# Mutating a minibinder against a Corynebacterium lipoprotein

The target is an LppP/LprE family lipoprotein from Corynebacterium, or possibly one domain of it.

Target sequence: MFTPRVFAGAALLCFPLIACSSPEEVQASPVAEVCEAGNAHAAFADNIAQVPQWNGHEWALVDSAHFDPCAELSWQTISVEGATASSPHHIMLFHYGEYIGTATAEPYAFFPSVEQVNGSEISVTYHWPQEGDANAAPTGTTEANFRWDAAQNKVVMSGDVPPR

Starting minibinder: NDEKIYAVALFMEFAEAIKTGEIENEEFKKYKEKYEKDPQLQEEFKKLVKEVKENGDYSKVDFEKLKEFFKKYNFDLFLEYLQ

Predicted starting complex, target first:
Amino acid sequence: MFTPRVFAGAALLCFPLIACSSPEEVQASPVAEVCEAGNAHAAFADNIAQVPQWNGHEWALVDSAHFDPCAELSWQTISVEGATASSPHHIMLFHYGEYIGTATAEPYAFFPSVEQVNGSEISVTYHWPQEGDANAAPTGTTEANFRWDAAQNKVVMSGDVPPR
Amino acid sequence: NDEKIYAVALFMEFAEAIKTGEIENEEFKKYKEKYEKDPQLQEEFKKLVKEVKENGDYSKVDFEKLKEFFKKYNFDLFLEYLQ
Repeated sequence: MFTPRVFAGAALLCFPLIACSSPEEVQASPVAEVCEAGNAHAAFADNIAQVPQWNGHEWALVDSAHFDPCAELSWQTISVEGATASSPHHIMLFHYGEYIGTATAEPYAFFPSVEQVNGSEISVTYHWPQEGDANAAPTGTTEANFRWDAAQNKVVMSGDVPPR
Repeated sequence: NDEKIYAVALFMEFAEAIKTGEIENEEFKKYKEKYEKDPQLQEEFKKLVKEVKENGDYSKVDFEKLKEFFKKYNFDLFLEYLQ
């Protein structure tokens, strides 16, 4: 029979001491600096493991320009590495910089058009190919809105997602 | 902003079409003919594709550099989004 004593004492002592780290007070200014600082790539990297891969492909951050930790709702667009206009896309949503999920459960092909409606709401136009469209020129559109609802403490969707 | 990123994504769509030879877009067919006949275009194109891939984040691409390339070779389809 093996004995489990090998690490019990050392691990317990190290963890409590690490968890109880130096008794320094939290500074009030870090909130203001986080709100002003653009941490878009960190916000992607810290949360991307929560997004299921598409066909086993890793996600890449393809639009970091709209991450805003000062906004009640902001977003980043992700796709696969080397993404084209027709590649699968997700929209990562953030509430004051905190990740709250993707706009939709599934990714959709074609780069979406996203517009900030106000501090708590975005409008998404999904593009999809109608019969006869080339991948470079989809003509189908489907609109959805995503709004932070403070009463429900979550994002609510209106509109539709593109046809499969 | 979003239009500029879409131009980058369309440029990468064209790059993929060149690589695979699968071109259904009529404008891409015209651009492919230009590409095949012009070694300087080929060199500049491959360099730009490499730069876009190395950035990864299309919002940080040098849009003015892409715009100048599209103007030089009359790639009007992509230029429309960089206005």

Nobody has measured binding here; every structure and outcome below comes from a prediction model.

1. Which way does affinity move with G56Y+Y58D? Sharply downward, the model predicts. Both mutations sit in a binder loop, where G56 only grazes target L61 and V62. Y58 does more, resting against target V62 and A83 and hydrogen bonding to their backbones. The variant has no reliable pose to inspect. Trading an aromatic ring for a short, charged side chain is a plausible cause, though losing glycine's flexibility could also matter. The starting sequence remains the working design.

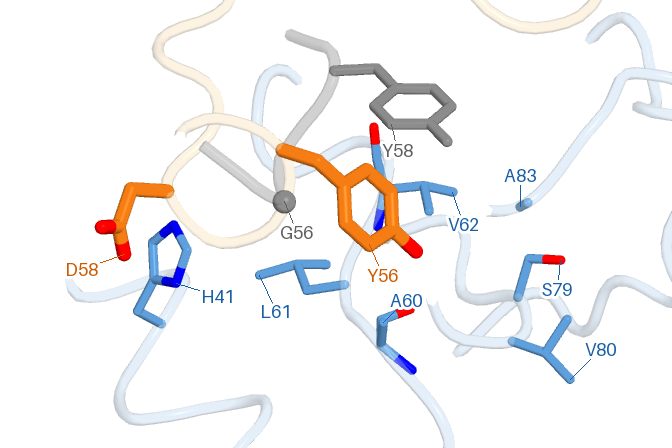
G56Y+Y58D is overlaid on the earlier pose near target L61, V62 and A83, with old side chains gray, new ones orange and target residues blue. These views use one predicted model apiece and draw its polar contacts as dashes; the text counts only contacts that most of the models share.

2. Would you keep E13R+F28I or drop it? Drop it; predicted binding suffers badly. E13, on the binder's first helix, hydrogen bonds to target T84 and S86 and to the backbone of A85 and S86. F28, on the second helix, leans on target A136. The model cannot confidently place the variant. Arginine's length and positive charge may fit poorly against a loop that accommodates glutamate, but the lost phenyl ring is a suspect too.

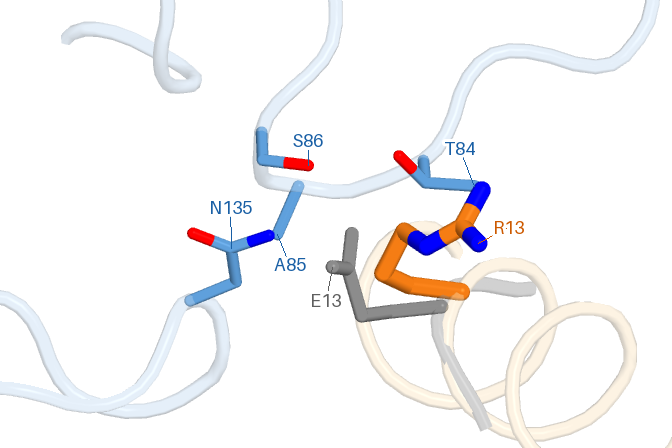
E13R is overlaid on the earlier pose beside target T84, A85, S86 and N135.

3. How does A9D+F28I compare with the working design? It probably underperforms by a wide margin. A9, on the first helix, lies so close to target A85 that their backbones hydrogen bond. Aspartate would bring a charge into that snug, largely nonpolar spot, which may explain why no convincing complex emerges. F28I appears again, however, so its effect cannot be separated out.

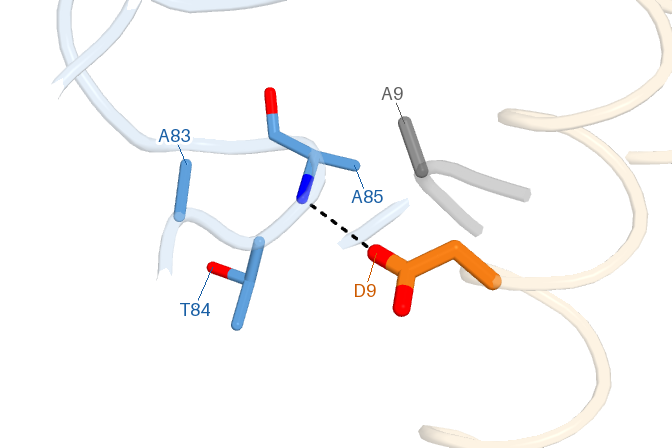
A9D is shown with target A83, T84 and A85.

4. Is E16F+D57N a tighter or a looser binder than the working design? Much looser, by prediction. Binder E16 only skims target T84, whereas D57, in the binder loop, sits against target H41 and hydrogen bonds to H41 and S64. Asparagine keeps aspartate's shape but removes the charge and replaces an acceptor oxygen with a donor group. That could upset those bonds, although without a dependable pose neither mutation can be singled out.

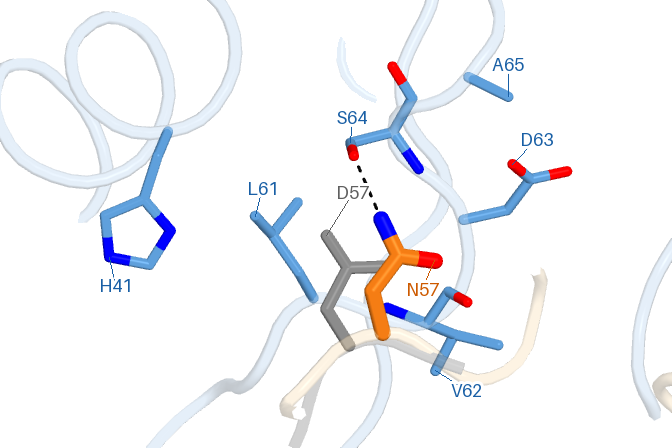
D57N is shown with target H41 and the stretch from L61 to A65.

5. Where does M12Q+G56D take the affinity? A long way down, in the model. M12, on the binder's first helix, lies against target T84, and G56 sits at the edge of target L61 and V62. Glutamine makes a greasy contact polar, while aspartate adds a charge near hydrophobic residues. Either might be costly, and the variant's placement is too uncertain to say which.

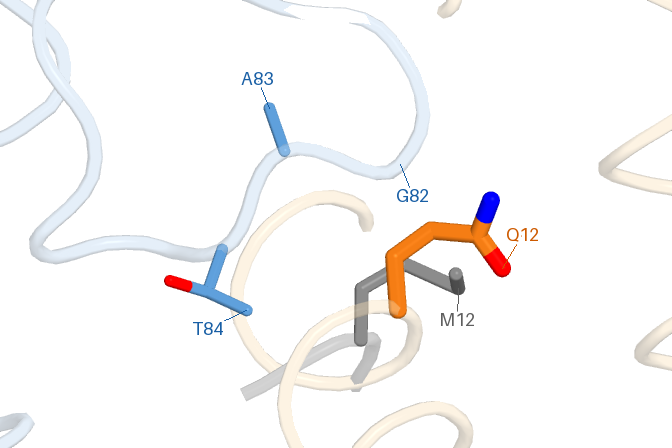
M12Q is shown with target G82, A83 and T84.

6. Is F75L+E80K one to keep or to drop? Keep it; predicted binding improves. Binder position 75 is in a loop and position 80 is on the fifth helix, and neither holds a consistent contact with the target before or after. The contacts therefore don't explain the gain. An indirect effect on the binder's fold or overall charge is possible. Both mutations enter the working design.

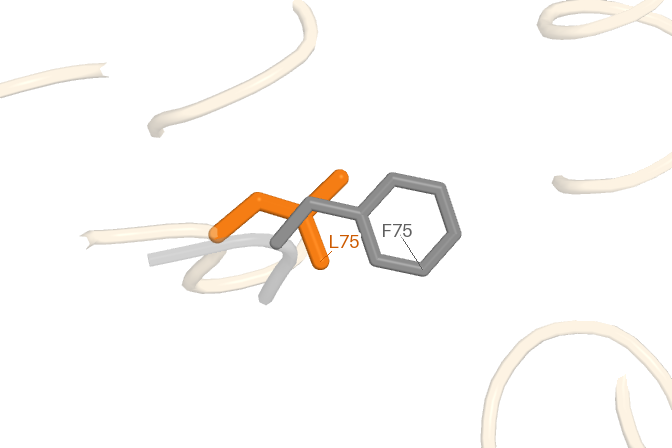
F75L is shown with no target residue near enough to draw.

7. How does L10F+N25M measure up against the working design? It probably falls far short. Binder L10 touches target A85 and A136, but F10 keeps only A136. In a binder loop, N25 rests on target A136, while M25 merely brushes it and A134. Binder D57 gains contact with target L61, but A9 loses its backbone hydrogen bond to target A85, and E13 its bonds to target S86. One reading is that the bulkier ring nudges the first helix off this target loop, though N25M may contribute.

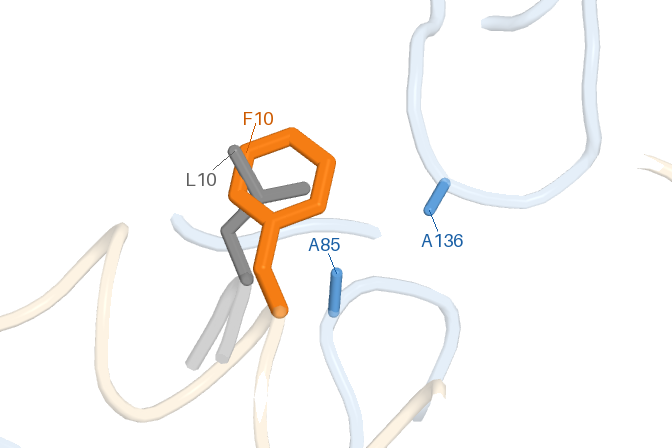
L10F is shown with target A85 and A136.

8. Does N1Y+Y58V bind more tightly or more loosely? Far more loosely, the model suggests. In the working design, N1 hydrogen bonds to target H66, and Y58 nestles against target V62, A83 and F111. The variant finds no trustworthy pose. Valine is hydrophobic but has much less reach than tyrosine. Together with design 1, this hints that position 58 needs its large ring, although each replacement comes with another mutation.

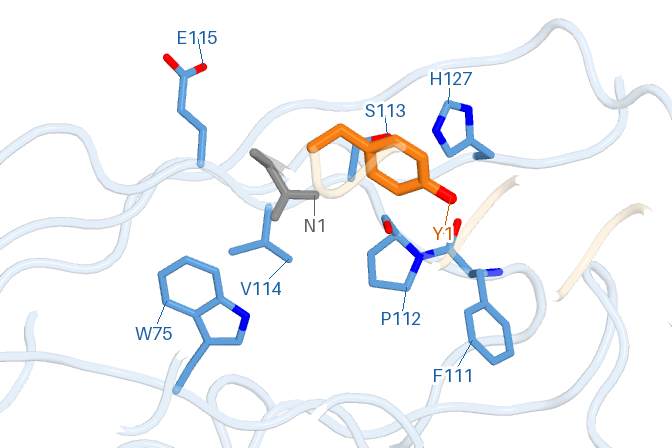
N1Y is overlaid on the earlier pose near target W75, F111 to E115, and H127.

9. In which direction does E13M+D57E shift affinity? Steeply downward, by prediction. Methionine cannot reproduce binder E13's hydrogen bonds to the target's T84 to S86 loop. Glutamate keeps binder D57's charge but adds a carbon, which may misalign it with target H41 and S64. With both polar sites altered and no clear binding arrangement, the loss cannot be assigned to one.

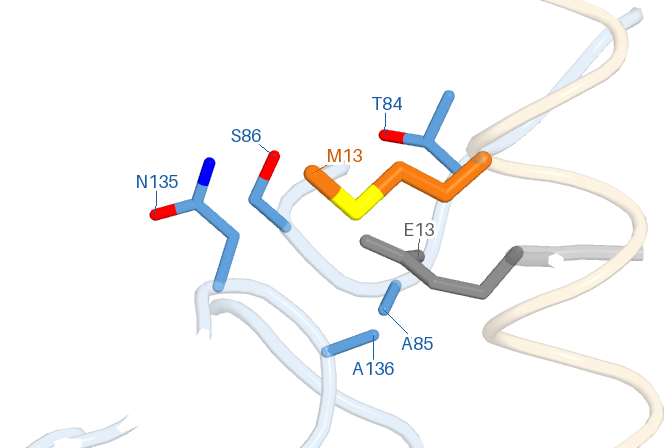
E13M is shown with target T84, A85, S86, N135 and A136.

10. Should A9L+E16Y be kept or dropped? Keep it; predicted binding improves greatly. Binder A9 touches target A85 and F111. Leucine retains both, preserves the backbone hydrogen bond to A85, and also reaches target A83 and T84. Binder Y16, like the glutamate before it, hardly meets target T84, so fuller hydrophobic packing by L9 is the likelier explanation, though it isn't tested alone. Elsewhere, binder D2 now touches target F111, while Y6 and G56 gain hydrogen bonds to the backbones of target A136 and L61, respectively. Binder L10 leaves target A85, and Y58's backbone bond moves from target V62 to L61. Both mutations join the working design.

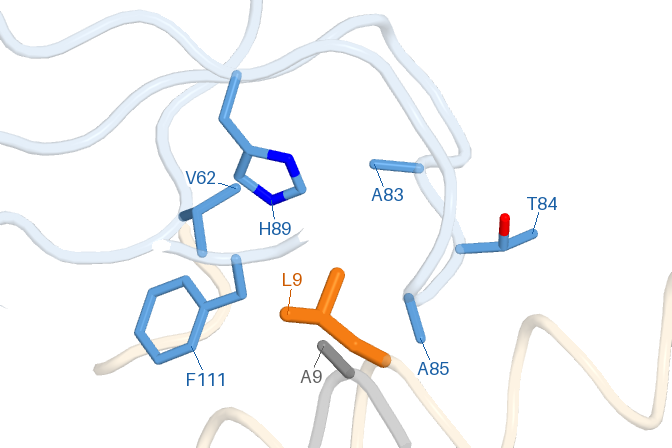
A9L is shown with target V62, A83, T84, A85, H89 and F111.

11. How does D2L+E13V fare against the working design? It probably does much worse. Binder D2 touches target F111 but also lies near the like charge of target D63, so leucine there might seem helpful. Valine at binder position 13, however, is short, nonpolar and less comfortable in a helix than glutamate. That may outweigh any relief from repulsion, but the model offers no firm pose to check.

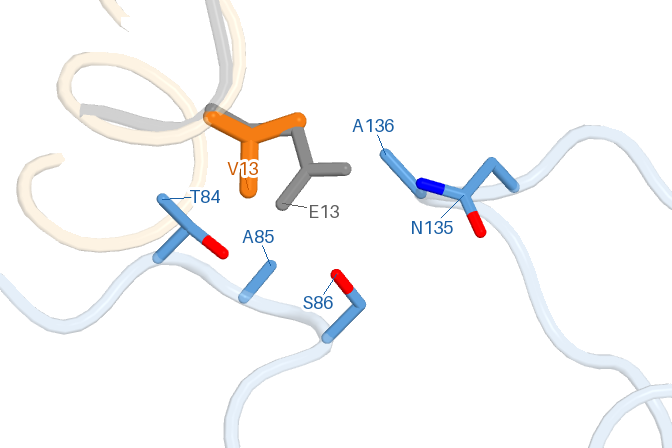
E13V is overlaid on the earlier pose beside target T84 to S86, N135 and A136.

12. Is Y6H+E13Q tighter or looser than the working design? Neither; predicted affinity is about the same. Binder H6 loses tyrosine's hydrogen bond to the backbone of target A136. Q13 gives up glutamate's hydrogen bonds but lies against target T84 and A136, and binder I5 picks up target V62. Those bonds are apparently dispensable in this setting, so their loss alone is unlikely to explain the other results at position 13. Glutamine's similar shape and polarity may be enough. The working design is unchanged.

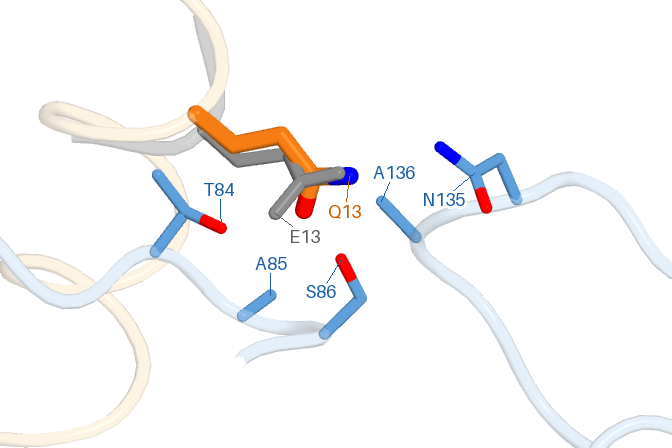
E13Q is shown with target T84, A85, S86, N135 and A136.

13. Which way does affinity go with Y6W+G56I? Nowhere much; the prediction stays put. Binder W6 exchanges the hydrogen bond to target A136 for contact with target A85, F110 and F111, perhaps an even trade. Binder I56 keeps the bond to target L61, which needs only backbone atoms, and I5 again gains target V62. Glycine thus seems unnecessary at position 56 here. Neither mutation is carried forward.

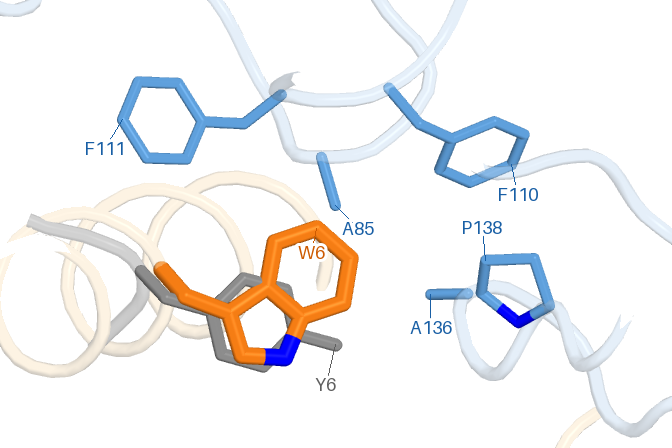
Y6W is shown with target A85, F110, F111, A136 and P138.

14. Would you keep or drop E24N+D57Q? Drop it; modelled binding suffers. Binder Q57 still touches target L61 but loses aspartate's hydrogen bonds to target H41 and S64. Nearby, binder S59 loses its contact with target D63 and its bond to the S64 backbone. Meanwhile, N24 engages target A134 and N135, which E24 scarcely reaches, binder N25 and F28 gain contacts with N135, and I5 meets target V62. The additions appear not to make up for the disruption around position 57.

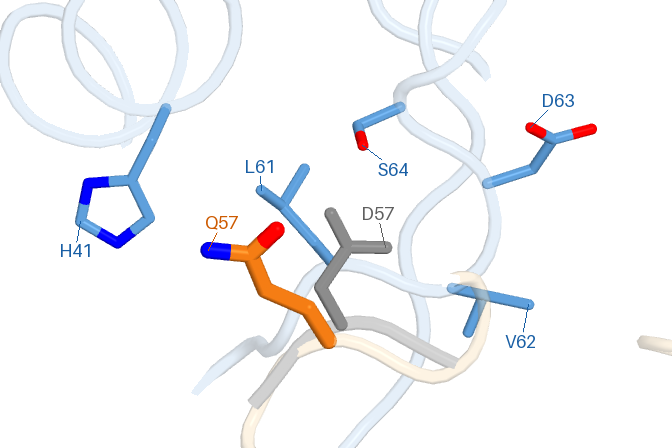
D57Q is shown with target H41 and L61 to S64.

15. How does L9M+D57K stack up against the working design? It probably trails far behind. Methionine is hydrophobic but more flexible than binder L9, and may fit less neatly against target A83 to A85 and F111. Lysine puts a long, positive side chain where binder D57 bonds to target H41 and S64. No credible pose results. The other losses involving position 57 point toward the lysine, without clearing L9M.

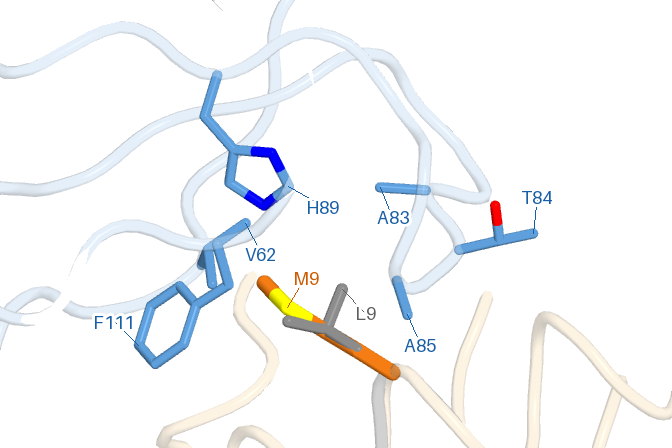
L9M is overlaid on the earlier pose among target V62, A83 to A85, H89 and F111.

The best overall is design 10, which carries A9L+E16Y+F75L+E80K. It has a confidently modelled interface and is predicted to bind far better than the start.

Final sequence: NDEKIYAVLLFMEFAYAIKTGEIENEEFKKYKEKYEKDPQLQEEFKKLVKEVKENGDYSKVDFEKLKEFFKKYNLDLFLKYLQ

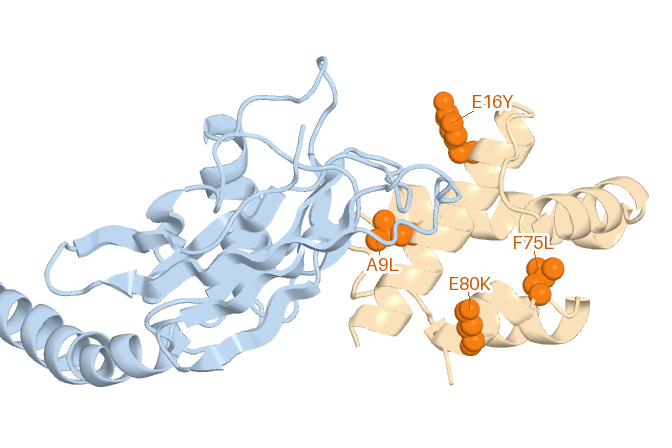
The whole final complex has the target in pale blue and the binder in pale orange, with side chains that differ from the start as orange spheres.

For this target, the predictions favor a binder that holds on in two places. One is the first helix, lying along target G82 to S86 and F111. Leucine suits binder position 9, supported by hydrophobic I5, L10 and M12. Position 13 favors glutamate, with glutamine tolerated alongside Y6H, while position 6 accepts several aromatic side chains.

The other is the binder loop from 56 to 59, which pairs its backbone with target L61 and V62. It favors aspartate at 57 for target H41 and S64, and tyrosine at 58 for target V62 and A83, with S59 also bonding to target S64. Every design that replaces D57 is predicted to bind worse, even when the replacement is chemically similar. Away from the interface, the binder's L75 and K80 are favored as a pair.

Because all the mutations come in pairs, the warnings are inferences. The predictions argue against a charge at binder position 9, a bulky ring at 10, a polar residue at 12, a positive or nonpolar side chain at 13, a change of length or charge at 57, and a small side chain at 58.